# Side-chain changes in a minibinder against a Pseudoxanthomonas helix-turn-helix protein

The target, a helix-turn-helix protein (possibly one domain of it) from an unclassified Pseudoxanthomonas: MADEREKFAQRLVHAMQQAGYEPRPIVLFHLFNAKYRGSSVTFQTVSRWLRGRALPEQDKLQVMADLLGVEPHALRFGVSARSRVAETRPPWPAGAGSRERQVVEAFLQLPPKKRELVGELVKALSDSA

The starting binder, 68 residues long: SNLSEEEREDEREDEEELESLIALKKIRLAMLKRYADRGSPRTRRDIRAVEYFIRLAERSLRMAKAQL

Here is the predicted structure of the unmutated complex.
């Protein structure tokens, strides 16, 4: 229970940093309430999310995921859990070493806009080869 | 409420930070109303944004104090 709340807080901090925001309660408070169309959340609620004291409800989670440019599932449960499942289901291509896996894992941790940019670069390089 | 000692200290820090922020935003609001061109759409938008933020922040304080 407490471990999941702390892990969520760490992912939330990371997602804010990757989106270019300081991971401070006042910053998230502003961003969230500017986008959320339901009842506003209190500053204390936002602070508890960032301090690992609470988990957001599903609708709040989706708003945060949208404003930070991440998938809600990744924000709530983490990419490493999904990465482990993905590794057991589909095998890595033959010849893929640890360096290649590290690159793919780093790519999957990028915000969607940055992933799109890298994907276009890889496509361009692949076409010219 | 049965908050831990650490959680109560976190709540006190949040309240202090929020009170300081409200005071600063009220100063900004007063300066906008007194010295900015109030006919400007940008100035009107800024005033509304600051007023909205102060309302949200003060609501957060009232709800925290109501837990007592």
């Amino acid at each position: 229970m407490a471990d999941e709340r702390e892990k969520f807080a760490q992912r939330l901090v990371h997602a804010m940093q990757q989106a270019g925001y300081e991971p401070r309660p006042i910053v998230l408070f502003h961003l969230f309430n500017a986008k959320y169309r339901g009842s506003s959340v209190t500053f204390q609620t936002v602070s508890r999310w960032l301090r690992g004291r609470a988990l957001p409800e599903q609708d709040k989670l989706q708003v945060m995921a949208d404003l930070l440019g991440v998938e809600p599932h990744a924000l709530r449960f983490g990419v490493s859990a999904r990465s482990r499942v993905a590794e057991t289901r589909p095998p890595w291509p033959a010849g893929a070493g640890s360096r290649e896996r590290q690159v793919v894992e780093a790519f999957l941790q990028l915000p969607p806009k940055k992933r799109e940019l890298v994907g276009e670069l890889v496509k361009a390089l692949s076409d010219s080869a | 409420s049965n908050l831990s000692e650490e959680e109560r200290e976190d709540e006190r820090e949040d309240e202090e930070e929020l009170e300081s922020l409200i005071a600063l935003k009220k100063i900004r609001l007063a300066m906008l109303k007194r010295y900015a061109d109030r006919g400007s759409p940008r100035t009107r938008r800024d005033i509304r944004a600051v007023e909205y933020f102060i309302r949200l922040a003060e609501r957060s304080l009232r709800m925290a104090k109501a837990q007592l």

The binder lays two helices across the site. At one end, binder helix 1 offers the acidic residues D10, E11 and D14 to a cluster of target arginines, R48, R51 and R53. Further along, binder E17 pairs with target R24, while L18 and L21 rest on the nonpolar target residues F43 and I26. From binder helix 2, F53 sits against target I26, F29 and H30, and L56 meets F29 and N33. Binder R59, S60, M63 and A64 follow the target stretch from S40 to Q44.

All structures and binding outcomes here are computer predictions, with no measurement behind them. Each design is made from, and compared with, the current lead, which at first is the starting binder.

## E17I/F53H

This pair is predicted to destabilize the complex. Isoleucine cannot keep the salt bridge from binder E17 to target R24, and histidine puts a smaller, more polar ring where F53 meets target I26, F29 and H30. Either change could be costly, but the variant has no reliable modelled pose, and their effects cannot be separated.

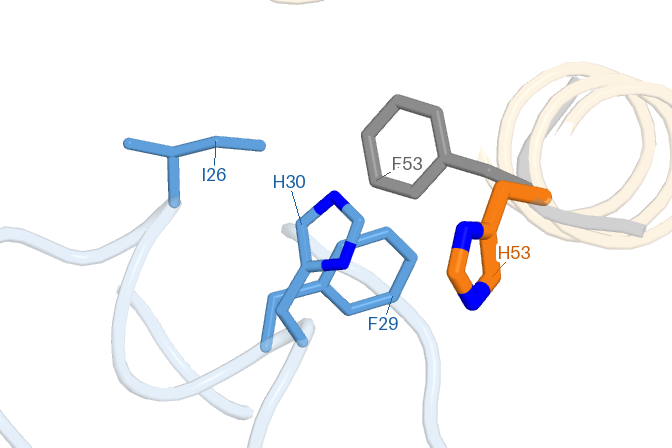
F53H near target I26, F29 and H30, with the variant laid onto the earlier pose, the old side chain gray, the new one orange and target residues blue. These views use one predicted model apiece and draw its polar contacts as dashes; only those that persist from model to model count as bonds in the text.

## E11Q/R59Q

Predicted binding is about the same. Binder position 11 loses its salt bridge to target R48, and position 59 its hydrogen bonding to target S40. Packing shifts elsewhere: binder E17 gains target I26 and F43 and L56 gains S40, while E7 leaves R53 and F53 leaves I26. The lost polar links may be worth little, or the new packing may offset them. The starting binder remains the current lead.

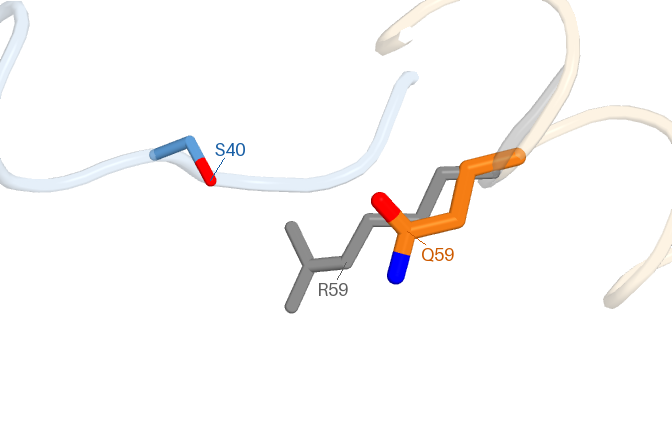
R59Q beside target S40.

## Y52R

Expected affinity is essentially unchanged, and the mutation is not kept. Binder Y52, on helix 2, only grazes target N33, so there may be little to lose by replacing it. The variant cannot be placed with confidence, which leaves the arginine's contacts unknown.

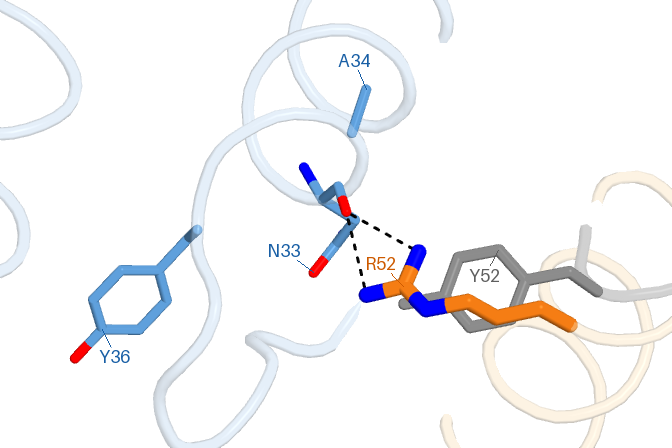
Y52R with target N33, A34 and Y36.

## E17F/F53A

Predicted binding is weaker, so the pair is dropped. Alanine removes the ring that binder F53 presses against target I26, F29 and H30, and phenylalanine at 17 has no charge to offer target R24. The pose is uncertain, and since the same two positions again change together, neither can be singled out.

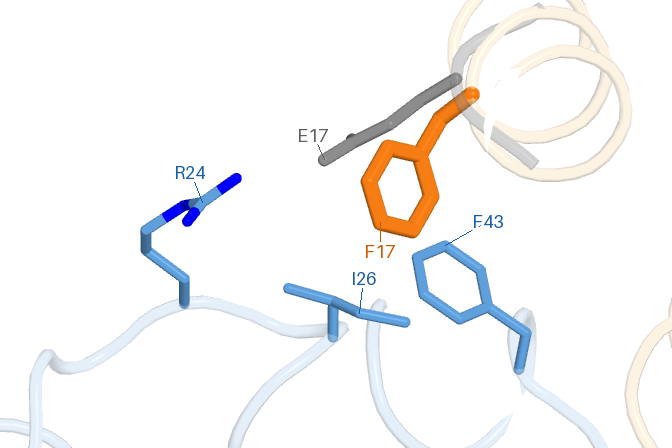
E17F near target R24, I26 and F43, with the variant laid onto the earlier pose.

## L21A

This mutation is predicted to stabilize the complex greatly. Binder position 21, on helix 1, touches target I26 as either leucine or alanine. Around it, binder E17 now reaches I26 and L56 reaches target S40. Binder E11 loses its salt bridge to target R48, R59 its hydrogen bond to the S40 backbone, and S60 its packing on T42.

Both new contacts also appear with E11Q/R59Q, so they are unlikely to be the whole explanation. A plausible reading is that leucine crowds I26, whereas a methyl group lets the helix settle. A larger nonpolar side chain helps only where there is room for it. The L21A design becomes the current lead.

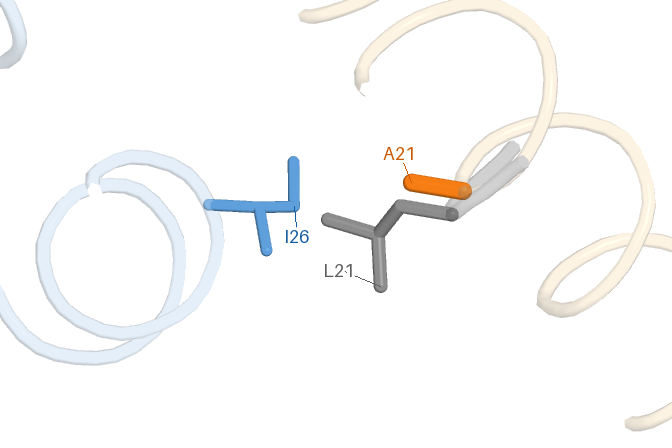
L21A against target I26, with the old binder laid onto the new pose.

## F53W

Tryptophan here is expected to reduce affinity. It keeps the contacts of binder F53 with target I26, F29 and H30 and adds a hydrogen bond to H30, while binder A57 gains contact with F29. These additions do not explain the loss, though the larger ring may fit with some strain. F53 stays.

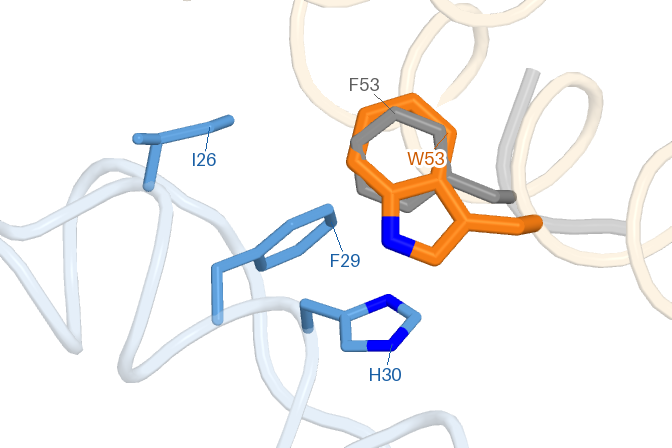
F53W among target I26, F29 and H30.

## L32I

The predicted stability of the complex hardly moves. Neither isomer at this helix 1 position makes a lasting contact with the target, and the current lead keeps its leucine.

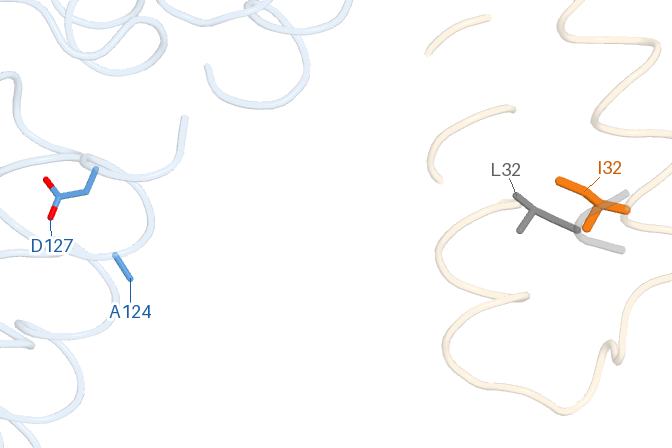
L32I with target A124 and D127.

## K25Q/F53M

Together these leave predicted binding about level. Binder K25 only brushes target H30, whereas Q25 packs against it. Binder M53 keeps H30 but trades target I26 and F29 for N33 and A34. Meanwhile binder L56 picks up target F29, and E17 picks up F43. The flexible methionine and its neighbours may make up for the missing ring, but neither mutation is carried forward.

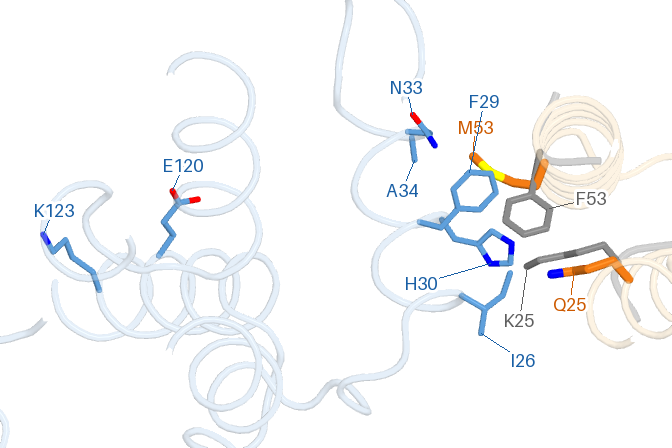
K25Q/F53M with target I26, F29, H30, N33, A34, E120 and K123.

## E17M/A57W

This design is predicted to destabilize the complex severely and is set aside. Methionine removes the charge with which binder E17 pairs with target R24. Binder A57, on helix 2, lies just within reach of target F29, so a tryptophan there may be too bulky for the gap. With no dependable pose and no single mutants, both explanations remain tentative.

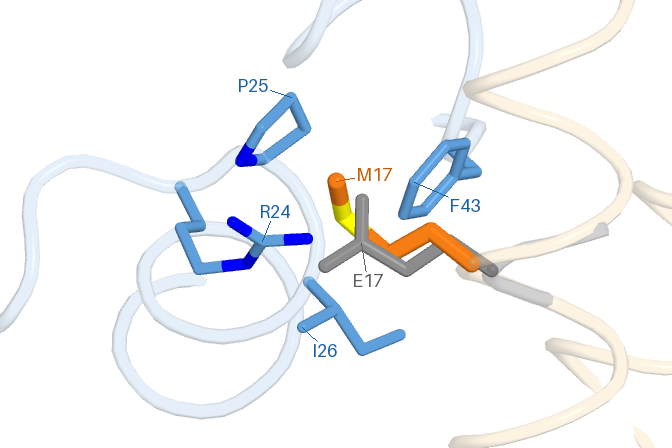
E17M near target R24, P25, I26 and F43, with the variant laid onto the earlier pose.

## L24A

No real change in affinity is expected. Binder position 24 lies about one helical turn from 21, but neither leucine nor alanine there holds a target contact. The same substitution can thus have very different effects a turn apart. The current lead stands.

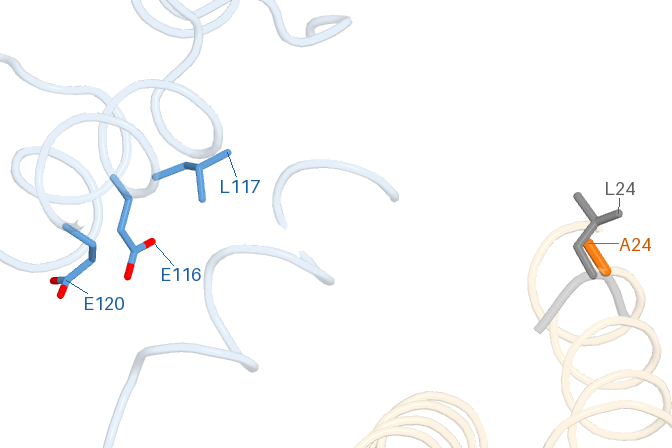
L24A with target E116, L117 and E120.

## D46N

Predicted binding holds steady. The mutation removes a negative charge from binder helix 2 while keeping the side chain's shape, and neither form engages the target consistently. It is not retained.

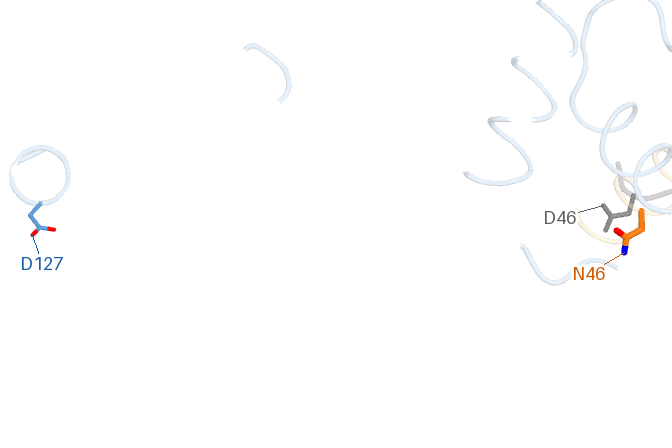
D46N with target D127.

## E15I

This mutation is expected to enhance affinity. Binder position 15 has no stable target contact before or after, but other parts of helix 1 adjust. Binder E6 takes over a salt bridge to target R53 as E7 lets go of it, D10 adds a backbone hydrogen bond to R51, and E17 packs against F43. The effect seems indirect: removing one glutamate from a very acidic helix may ease repulsion within it or alter how it sits. The current lead is now E15I/L21A.

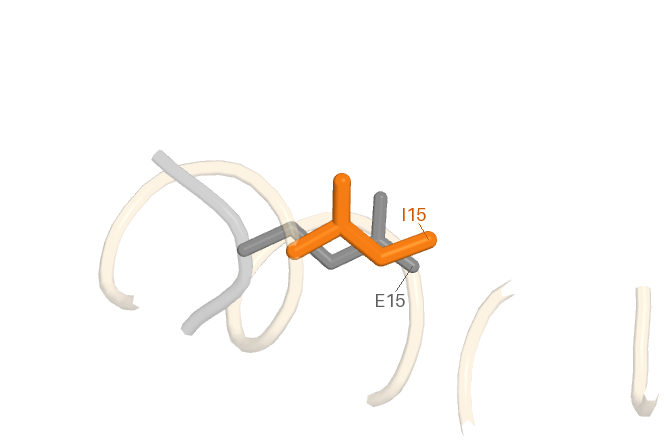
E15I, with no target residue close enough to be drawn.

## D10Q

The complex is predicted to be about as stable as before. Binder Q10 still lies against target R51, but lacks the aspartate's salt bridges to R51 and R53 and its backbone hydrogen bond. Binder E13 and D14 also lose their bridges to R51, and D14 its hydrogen bond to target S47. The contacts do not explain why so much can go at so little cost, although exposed salt bridges often contribute little because water competes for the charges. D10 stays.

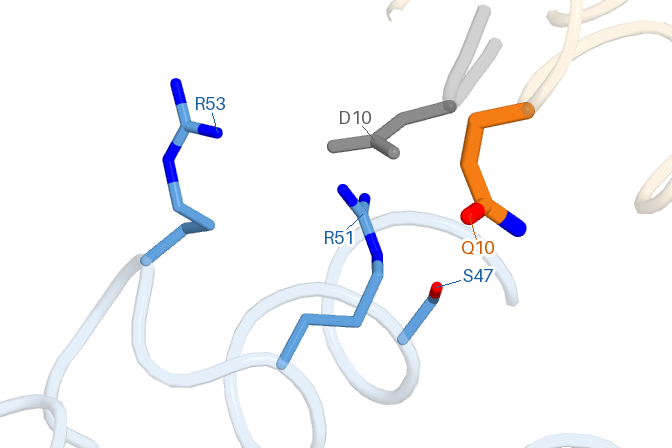
D10Q with target S47, R51 and R53.

## E11I/R42K

Predicted binding is stronger. In the current lead, binder E11 no longer pairs with target R48 and only skims Q44, as does I11. On helix 2, neither arginine nor lysine at 42 holds on to the target. The contacts therefore do not account for the gain. E11I resembles E15I in trading a helix 1 acid for isoleucine, but no design separates it from R42K. Both join the current lead.

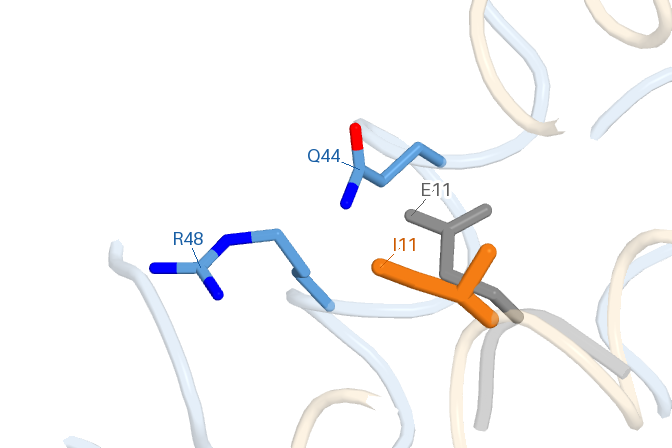
E11I near target Q44 and R48.

## E9R

This charge reversal makes little difference to expected affinity and is not kept. Neither side chain at binder position 9 has a persistent target partner. The result suggests that simply making helix 1 less negative is not enough, and that the position or the replacement matters.

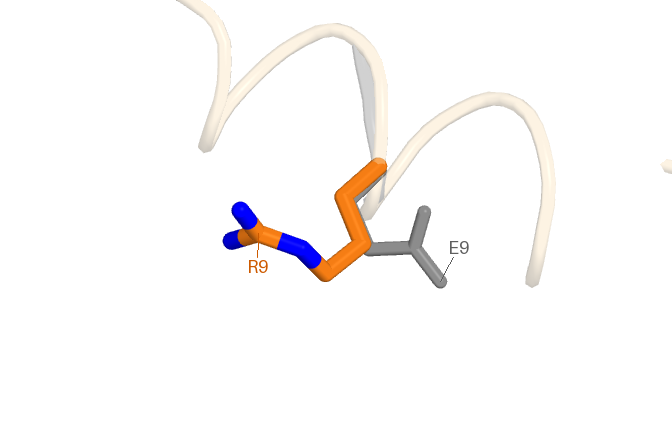
E9R, with the old binder laid onto the new pose and no target residue close enough to be drawn.

## F53M

On its own, this mutation leaves predicted binding much the same. Binder M53 touches target H30 and A34, giving up the phenylalanine's contacts with I26 and F29. Other binder residues step in: L56 packs against F29, K25 against H30, and E17 hydrogen bonds to the I26 backbone. As with K25Q/F53M, the interface seems able to rearrange around a flexible nonpolar side chain. The current lead keeps F53.

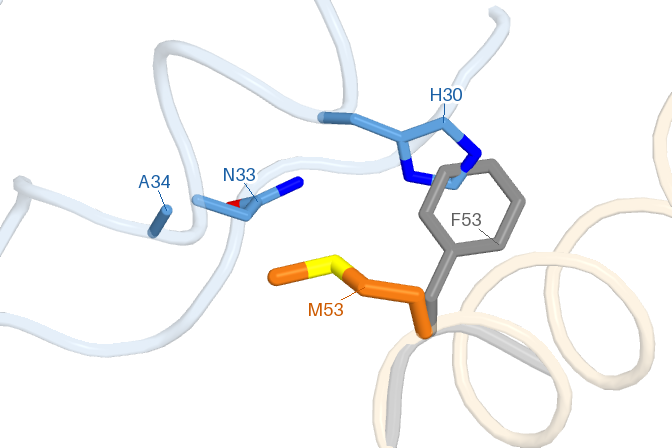
F53M with target H30, N33 and A34, with the old binder laid onto the new pose.

## The resulting binder

The best design is E11I/E15I/L21A/R42K, predicted to bind far more strongly than the starting binder, through a confidently modelled interface.

Its sequence: SNLSEEEREDIREDIEELESAIALKKIRLAMLKRYADRGSPKTRRDIRAVEYFIRLAERSLRMAKAQL

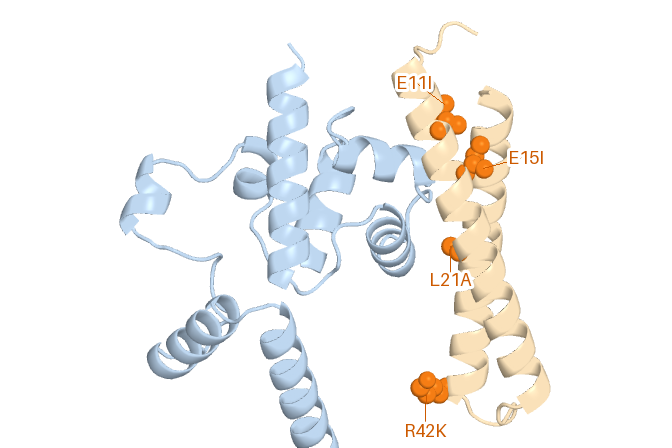
The whole final complex, with the target pale blue, the binder pale orange and the side chains that differ from the start as orange spheres.

## What this target wants from a binder

The predictions favor a nonpolar centre with carefully sized side chains. The clearest preference is for a small residue at binder position 21, with alanine over leucine against target I26. Position 53 suits phenylalanine against target I26, F29 and H30, and methionine does about as well. Binder L18 and S60 cover target F43, L56 meets N33 and S40, and M63 meets T42, with Q67 hydrogen bonding to Q44.

Beside this centre, the favored design sets acids against arginines: binder E6, D10, E13 and D14 face target R51 and R53, although D10Q suggests that this network has some slack. Binder E17, which bridges to target R24 and packs against F43, is prudent to keep. Every design replacing it has weaker predicted binding, but each also carries a second mutation. Away from close contact, the predictions favor isoleucine at 15, and I11 together with K42.

They disfavor tryptophan at 53, the loss of E17 combined with histidine or alanine at 53, and above all the loss of E17 combined with tryptophan at 57.